A small helical binder against a cell-wall amidase

The target is N-acetylmuramoyl-L-alanine amidase from Bacteroidota, a member of an enzyme family that cuts the peptide stems away from the glycan strands of bacterial cell walls. The sequence used here may be one domain of it.

Target sequence: MKRVWWIVAALTALAIGGTMTTIKIDNIVASLPKGKGAYKRRTLSSITGIVVHHSAADSGTPTAIANYHISRGWPGIGYHFVISPDGTVNQTNDLESISYHVGYYNTTYVGICLIGHLSKHPPTPLQMDSLRGVIKHVKSTVGKELVVKGHRDLAATECPGNMMDLKKI

The site is built mostly from loops, and it poses a mixed problem. Trp74, Tyr100, Tyr104 and Tyr105 offer broad aromatic surface, while Gly103, Ala155 and Ala156 offer almost no side chain to hold. Arg72 and Arg152 bring positive charge, His101, His117 and His151 bring polar rings, and the loops expose backbone groups that can hydrogen-bond. A binder has to cover the greasy parts without leaving the polar ones unsatisfied.

The binder is a 71-residue minibinder made of helices. Everything said here about structure and binding is computed; nothing was measured at the bench.

Starting binder: QDDDENLTPEEREFRRNFEEIKRLMAEAAERMAAQGKSPADTEELYQLFDEYEAMDGDDPVEFARQLLKNL

The two are predicted to dock like this:
């Protein structure tokens, strides 16, 4: 077994000027089920914040969430990103979509949903790492600082669960 | 709980509505428990409100009142 681990990490950090950690995001907007109609559109510059949600279920997929929202009469999945327990990140709406996730604040907020019932257990460490990465990605794409809130900060709900600690972001 | 406030009238109204909805939903949950409903039934009630709210429903206070009334 060969053990040459620490020298490479230090040198990699200096390899290229833009040294930001790039998160892997699987954009699945085109492959998700769609309902009737379309979400209204916004410009990126109108975005002022990011809101964290949980699915309130320990199983599920972006496709299952999309089908459920469609069964409620929505144009499609309401969230912009979904983070699975293994840390997999799916983009589920373009940032320009005014999709349904936070009511009055839909026009100015990006929604990130963690799959899990986060009133019963904390998010996985991989989900937390991915959440931080998606937040950084959205801020970079919009080109400005954005506030980060939980759904319960903006609506009368217990979402994203009391074991999702927003201070750890 | 109330700070010395510089809230706009709109911010005060939003805060009042937010607190009223919390009160109505808590009362609905208590009534469901008194009726012997399961925790899953109560969770479904909260999810129904969350769906209405997420769509930016016109009158979330009145929607919460109707949920309670229909118990």
């Amino acid at each position: 077994m060969k053990r040459v681990w620490w020298i490479v990490a230090a040198l990699t950090a200096l390899a290229i000027g833009g040294t930001m950690t790039t998160i892997k995001i699987d954009n699945i907007v085109a492959s998700l089920p769609k309902g009737k109609g379309a979400y209204k559109r916004r410009t990126l510059s109108s975005i002022t914040g990011i809101v964290v949600h949980h699915s309130a279920a320990d199983s599920g997929t972006p496709t299952a969430i999309a089908n459920y929202h469609i069964s409620r009469g929505w144009p499609g999945i309401g969230y912009h990103f979904v983070i699975s327990p293994d840390g997999t990140v799916n983009q589920t709406n373009d940032l320009e979509s005014i999709s349904y996730h936070v009511g009055y604040y839909n026009t100015t907020y990006v929604g990130i949903c963690l799959i899990g019932h986060l009133s019963k257990h904390p998010p996985t460490p991989l989900q937390m790492d991915s959440l931080r990465g998606v937040i950084k990605h959205v801020k970079s794409t919009v080109g400005k600082e954005l506030v980060v809130k939980g759904h319960r900060d903006l609506a009368a709900t217990e979402c994203p669960g009391n074991m999702m600690d927003l201070k750890k972001i | 709980q109330d700070d010395d406030e510089n809230l706009t009238p709109e911010e005060r109204e939003f805060r009042r509505n937010f607190e009223e909805i919390k009160r109505l939903m808590a009362e609905a949950a208590e009534r469901m428990a008194a009726q012997g409903k399961s925790p899953a039934d109560t969770e479904e009630l909260y999810q129904l409100f969350d769906e209405y709210e997420a769509m930016d429903g016109d009158d979330p206070v009145e929607f919460a009142r109707q949920l309670l009334k229909n118990l």

For this starting design the model gives no placement on the target that can be trusted, so its contacts are unknown. It serves as the first incumbent.

The first variant carries two mutations, Lys22 to Arg in helix 1 and Ala54 to Asn in helix 2. Neither old residue has a dependable contact to lose. The pair leaves the binder a weaker binder, by prediction, and the incumbent stays. The new residues have no reliable placement either, so the contacts offer no explanation, and the two mutations cannot yet be told apart.

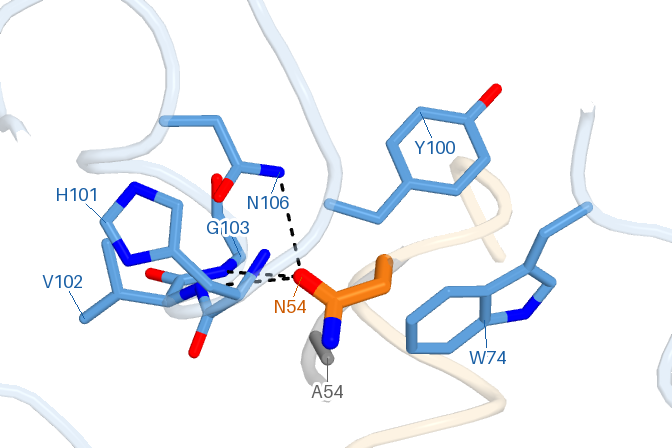
Close-up of Ala54 to Asn, with the old side chain gray, the new one orange, and target residues Trp74, Tyr100, His101, Val102, Gly103 and Asn106 blue. Dashes in these pictures mark polar contacts in a single prediction; the description keeps to bonds found in a majority of the models.

The next variant makes Ala54 to Asn alone, again from a residue whose contacts are unknown. With this mutation tried, binding to the target drops, per model, and Ala54 is kept. The polar, larger side chain is therefore unfavorable by itself in this starting background. Why is not visible, since the pose remains unsettled.

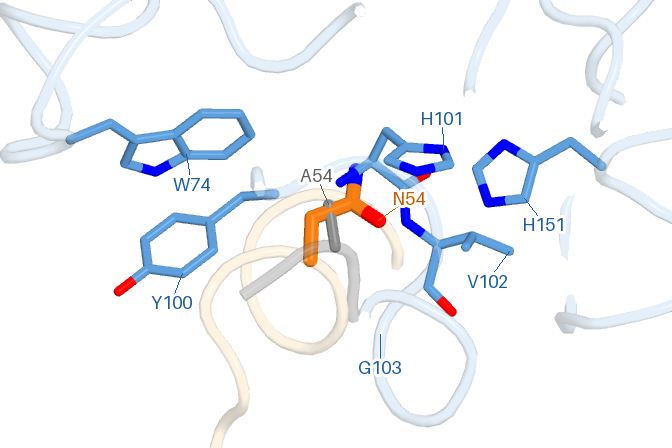
Close-up of Ala54 to Asn, with target residues Trp74, Tyr100, His101, Val102, Gly103 and His151.

Phe49 to His now joins Ala54 to Asn, both in helix 2. The first swaps a greasy ring for a smaller, more polar one; neither position has a known contact beforehand. Next to the incumbent, this variant is predicted to bind the target worse, and it is set aside. Asn54 is already unfavorable alone, so the share belonging to His49 stays open, and no trustworthy contacts appear to settle it.

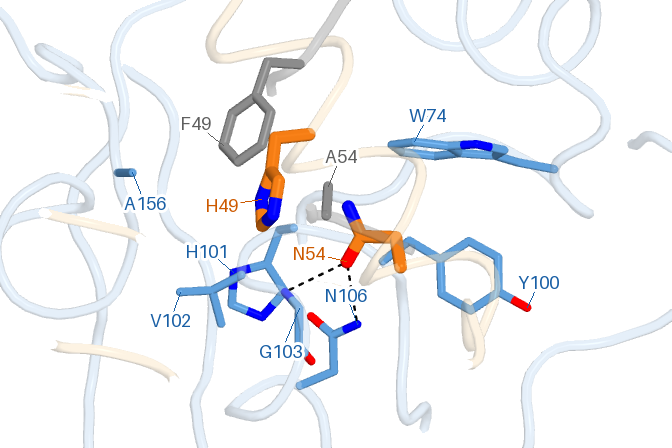
Close-up of Ala54 to Asn and Phe49 to His, with target residues Trp74, Tyr100, His101, Val102, Gly103, Asn106 and Ala156.

Two acidic residues of helix 2 change together in the following variant: Asp50 to Asn and Glu53 to Gln. Each mutation keeps the approximate shape and removes a negative charge. The complex formed by the target and the binder bearing both is likely looser than with the incumbent, which remains in place. With no dependable pose before or after, the loss cannot be assigned to either residue or tied to a contact.

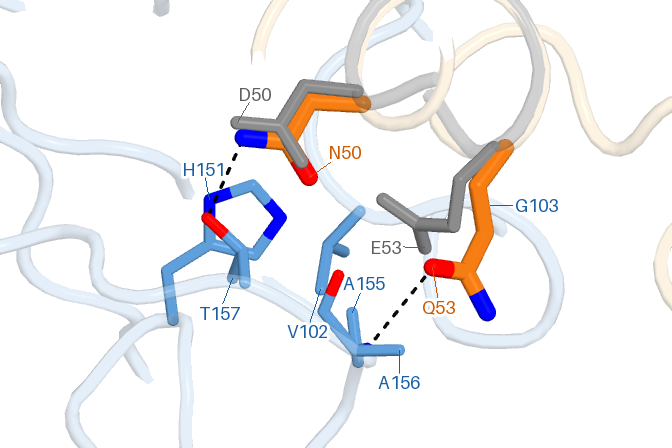
Close-up of Glu53 to Gln and Asp50 to Asn, with target residues Val102, Gly103, His151, Ala155, Ala156 and Thr157.

Lys22 to Arg is next tested by itself. It exchanges one positive side chain for another in helix 1, where Lys22 has no established partner. The mutation leaves the binder an about equally good binder, as predicted, and is not carried forward. Arg22 has no established partner either, which is at least consistent with so small an effect.

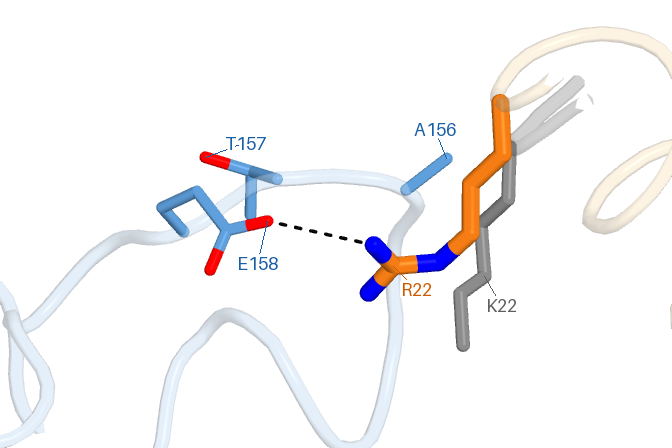
Close-up of Lys22 to Arg, with target residues Ala156, Thr157 and Glu158.

Another variant pairs Phe18 to Leu in helix 1 with Met55 to Arg near the end of helix 2. The contacts of the old residues are unknown. With the pair tried, binding to the target rises, per model, and both mutations enter the incumbent. A usable pose now appears: Leu18 lies against Ala155 and Ala156, while Arg55 covers Trp74 and Tyr100. Leucine's more compact greasy side chain may suit the small alanines, but the gain belongs to the pair.

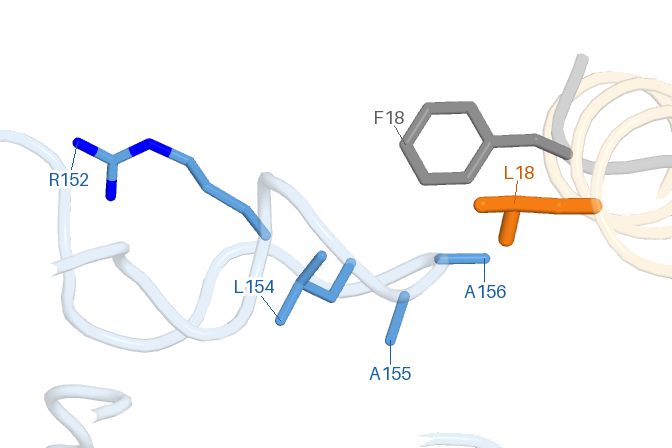
Close-up of Phe18 to Leu, with target residues Arg152, Leu154, Ala155 and Ala156.

Lys22 to Arg returns, now in the new background, where Lys22 rests on Ala156. Next to the incumbent, the Arg22 variant is predicted to bind the target better, and the mutation is kept. Arg22 stays against Ala156, and its side chain adds a hydrogen bond to the backbone of Arg152. That bond probably outweighs a contact between Glu43 and His117 that disappears. The same mutation made little difference in the starting design, so its value seems to depend on its surroundings.

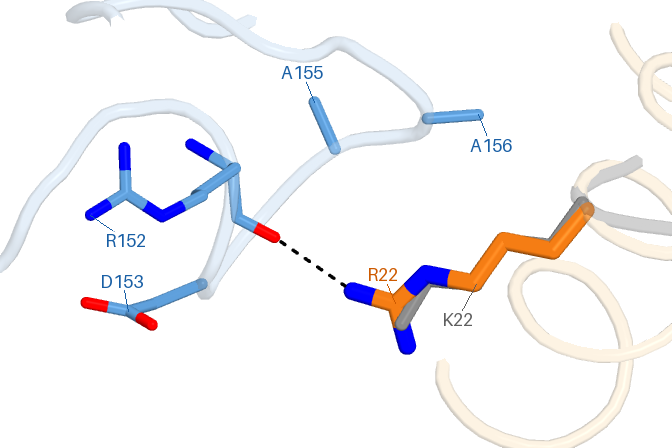
Close-up of Lys22 to Arg, with target residues Arg152, Asp153, Ala155 and Ala156.

Two glycines come next: Phe14 to Gly in helix 1 and Asp56 to Gly in the loop after helix 2. Phe14 lies on Tyr104 and Tyr105; Asp56 touches Gly103, and its side chain hydrogen-bonds to the backbone of Tyr104. The complex formed by the target and the binder bearing both glycines is likely tighter than with the incumbent, and both are carried forward. The glycines themselves make only slight contacts, and side-chain hydrogen bonds from Glu11 and Arg15 to Tyr105 are lost. In return, Glu11 bonds to Thr108 through its side chain and to Tyr105 through its backbone, and Glu13 settles on Tyr104. Removing bulk may allow this rearrangement, though the two mutations are not separated.

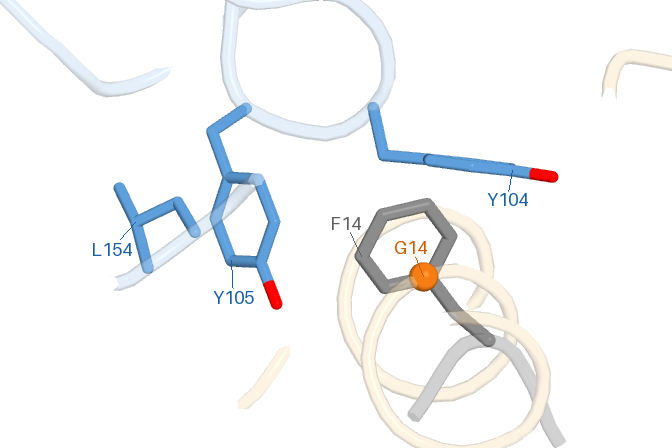
Close-up of Phe14 to Gly, with target residues Tyr104, Tyr105 and Leu154.

Helix 2 then receives Leu48 to Val and Glu53 to Tyr. Leu48 only grazes Arg72, and Glu53 makes light contact with Gly103, Tyr104, Ala155 and Ala156. The pair leaves the binder a stronger binder, by prediction, and becomes part of the incumbent. Val48 has no lasting contact, whereas Tyr53 spreads over Val102, Gly103, Tyr104 and Ala155, and its side chain hydrogen-bonds to the backbone of Leu154. A ring that also carries a hydroxyl plausibly suits this greasy patch with exposed backbone, although the pair was tested together.

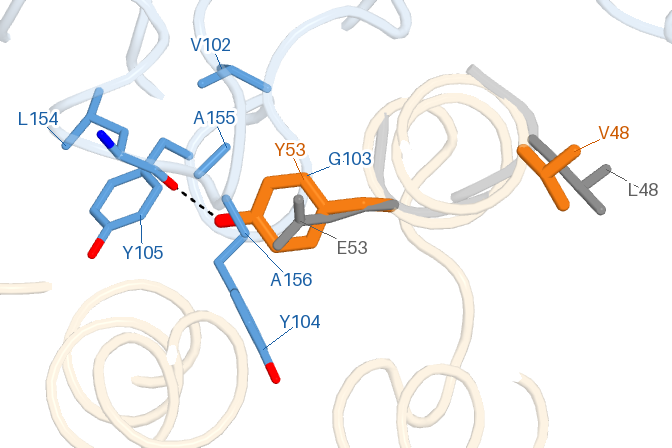
Close-up of Glu53 to Tyr and Leu48 to Val, with target residues Val102, Gly103, Tyr104, Tyr105, Leu154, Ala155 and Ala156.

The next variant combines Val48 to Leu, which restores the earlier residue, with Ala54 to Asn. Val48 has no lasting contact. Ala54 sits against Trp74 and His101, and its backbone hydrogen-bonds to His101, Gly103 and Asn106. With both mutations tried, binding to the target holds about steady, per model, and the incumbent is retained. Asn54 keeps all of those contacts and adds a hydrogen bond to His151, but Asp50 loses its own bond to His151 and Tyr46 leaves Ala156. One polar contact seems to replace another.

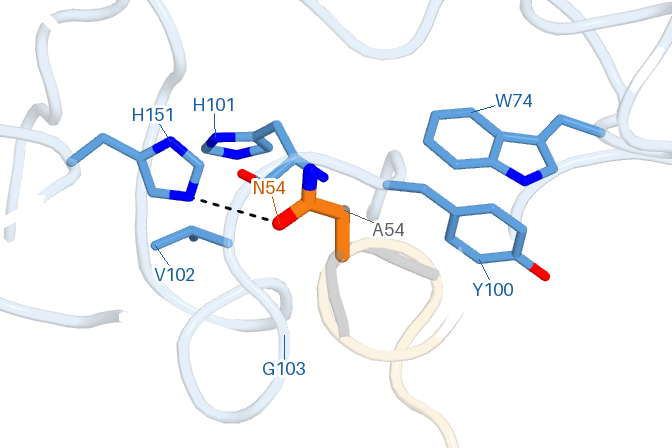
Close-up of Ala54 to Asn, with target residues Trp74, Tyr100, His101, Val102, Gly103 and His151.

In helix 1, Glu13 to Lys is joined by Ile21 to Val. Glu13 lies on Tyr104, and Ile21 lightly touches Tyr104 and Ala156. Next to the incumbent, this variant is predicted to bind the target far worse, and it is rejected. Lys13 still covers Tyr104, Val21 reaches only Ala156, and Met25 loses its contact there. These modest changes do not account for so large a fall, nor do they show which mutation matters more.

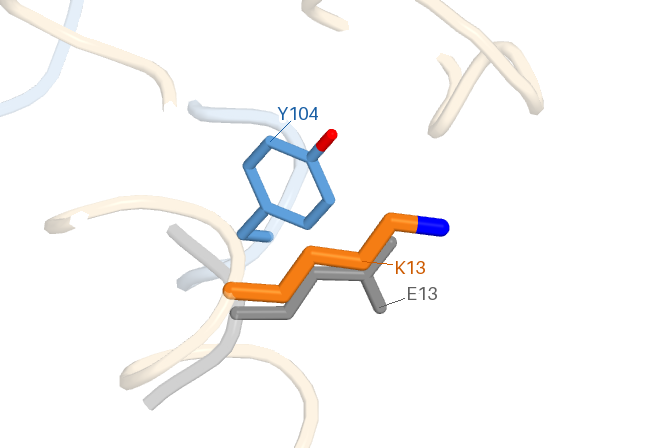
Close-up of Glu13 to Lys, with target residue Tyr104.

Glu11 to Pro and Leu18 to Phe also fall in helix 1. Glu11 rests on Tyr105 and Thr108 and hydrogen-bonds to Thr108; Leu18 covers Leu154 and Ala155. The complex formed by the target and the binder bearing both is likely far looser than with the incumbent, which is unchanged. The dependable pose vanishes altogether. Proline cannot provide the charged side chain that Glu11 uses, but Phe18 may share the blame.

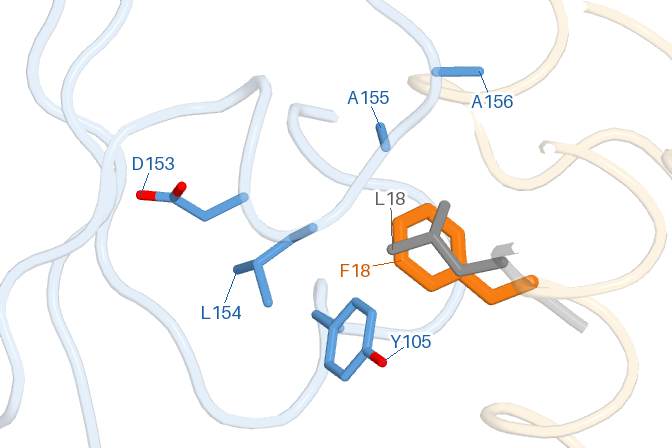
Close-up of Leu18 to Phe, with target residues Tyr105, Asp153, Leu154, Ala155 and Ala156.

A single mutation follows at the edge of the interface, Glu43 to Arg in helix 2. Glu43 makes only a slight contact with His117. The mutation leaves the binder a far weaker binder, by prediction, and Glu43 is kept. Arg43 finds no lasting partner, and Met25 leaves Ala156. Here the effect does belong to one mutation, which reverses the charge, yet the contacts are too few to explain its size.

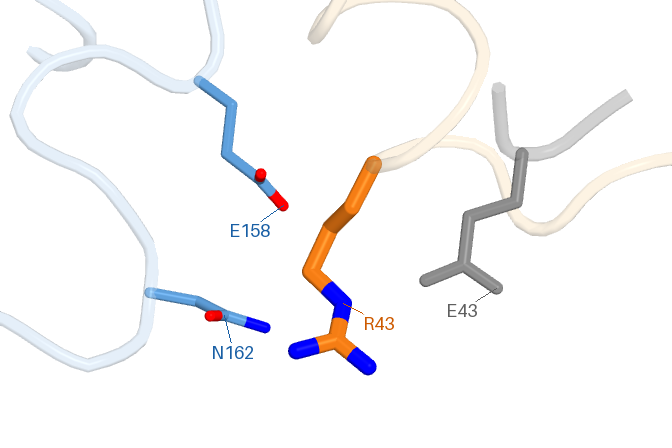
Close-up of Glu43 to Arg, with the old binder laid onto the new pose and target residues Glu158 and Asn162 drawn.

Gly14 to Ile and Leu18 to Val come together in helix 1. Gly14 brushes Tyr104 and Tyr105, while Leu18 covers Leu154 and Ala155. With the pair tried, binding to the target drops sharply, per model, and neither is adopted. No reliable pose survives. Valine is shorter than leucine and may fill the patch less well, but Ile14 could be equally responsible.

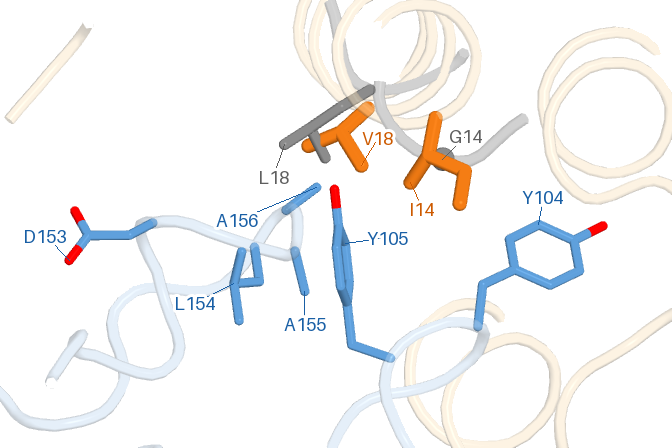
Close-up of Leu18 to Val and Gly14 to Ile, with target residues Tyr104, Tyr105, Asp153, Leu154, Ala155 and Ala156.

Helix 2 is altered by Tyr46 to Gly and Glu51 to Ile. Tyr46 lies on Ala156, and Glu51 both covers Arg72 and forms a salt bridge with it. Next to the incumbent, the variant is predicted to bind the target far worse, and the incumbent holds. The trusted pose is lost again. Isoleucine has no charge with which to answer Arg72, a likely part of the cost, though the loss of the Tyr46 ring is not separated from it.

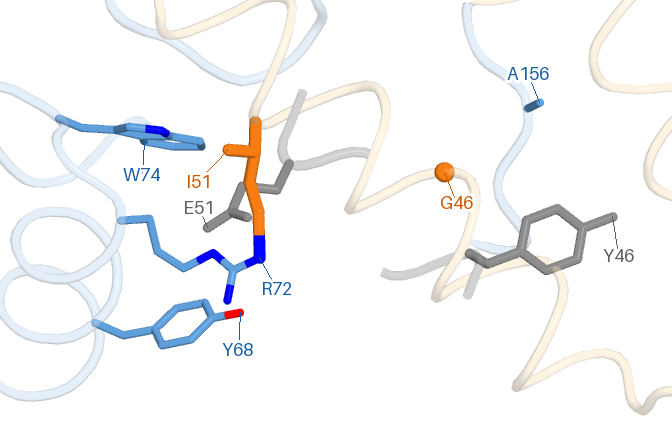
Close-up of Glu51 to Ile and Tyr46 to Gly, with target residues Tyr68, Arg72, Trp74 and Ala156.

Glu11 to Ile and Glu13 to Lys are made together in helix 1. Glu11 contacts Tyr105 and Thr108, with a hydrogen bond to the latter, and Glu13 lies on Tyr104. The complex formed by the target and the binder bearing both is likely far looser than with the incumbent, and neither is kept. Ile11 still meets Tyr105 but, having no polar group, cannot replace the bond to Thr108. Lys13 has no lasting contact, Met25 and Tyr46 leave Ala156, and Asp50 loses His151; a new hydrogen bond from Glu51 to Tyr68 does not appear to compensate.

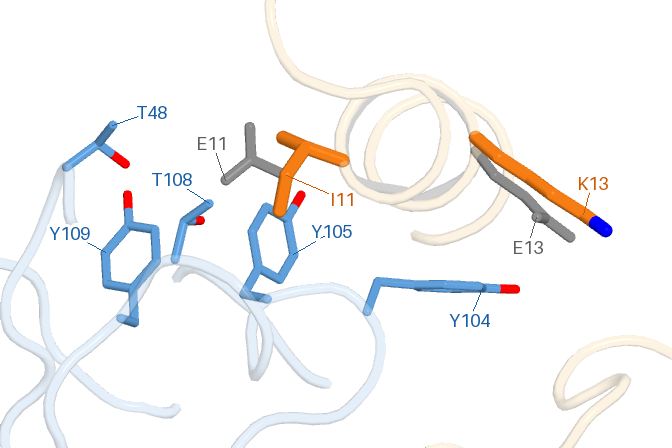
Close-up of Glu11 to Ile and Glu13 to Lys, with target residues Thr48, Tyr104, Tyr105, Thr108 and Tyr109.

The best design is thus the incumbent that gained Val48 and Tyr53, and it also carries Gly14, Leu18, Arg22, Arg55 and Gly56. It is predicted to bind far better than the starting design, with a confident interface.

Final binder: QDDDENLTPEEREGRRNLEEIRRLMAEAAERMAAQGKSPADTEELYQVFDEYYARGGDDPVEFARQLLKNL

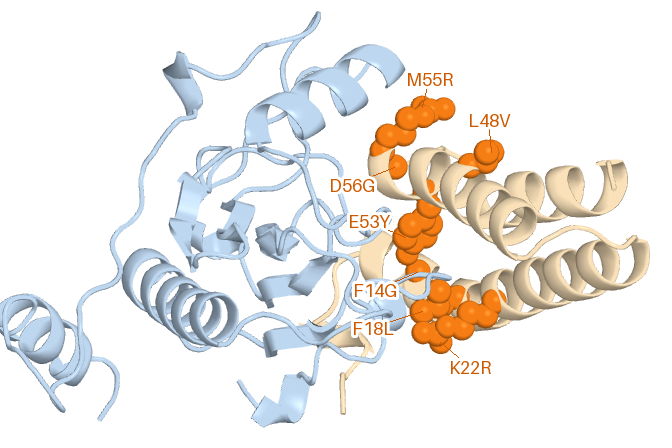
The whole final complex, with the target pale blue, the binder pale orange, and the side chains that differ from the start shown as orange spheres.

Taken together, the predictions favor a binder that lays two helices across this site. From helix 1, they favor acidic residues at 11 and 13, near Thr108 and Tyr104, although every test there changed two residues at once. Position 18 wants a mid-sized greasy side chain against Leu154 and Ala155: leucine appears in every improved design, while phenylalanine and valine fare badly in company with other mutations. Position 22 rewards arginine, which reaches the backbone of Arg152, but only once the binder is well placed. Asn17 adds a hydrogen bond to Tyr104.

From helix 2, Glu51 answers the charge of Arg72, Asp50 bonds to His151, and Tyr53 covers the patch from Val102 to Tyr104 and Ala155. Arg55 lies over Trp74 and Tyr100. At 54 the backbone does much of the work, so small alanine suffices; asparagine is unfavorable early and brings no gain later. Glycine is accepted at 14 and 56, where larger contacts prove dispensable.

What the predictions advise against is reversing the charge at 43, the clearest single warning, and, with less certainty, losing acidic groups at 11, 13 and 51 or the ring at 46.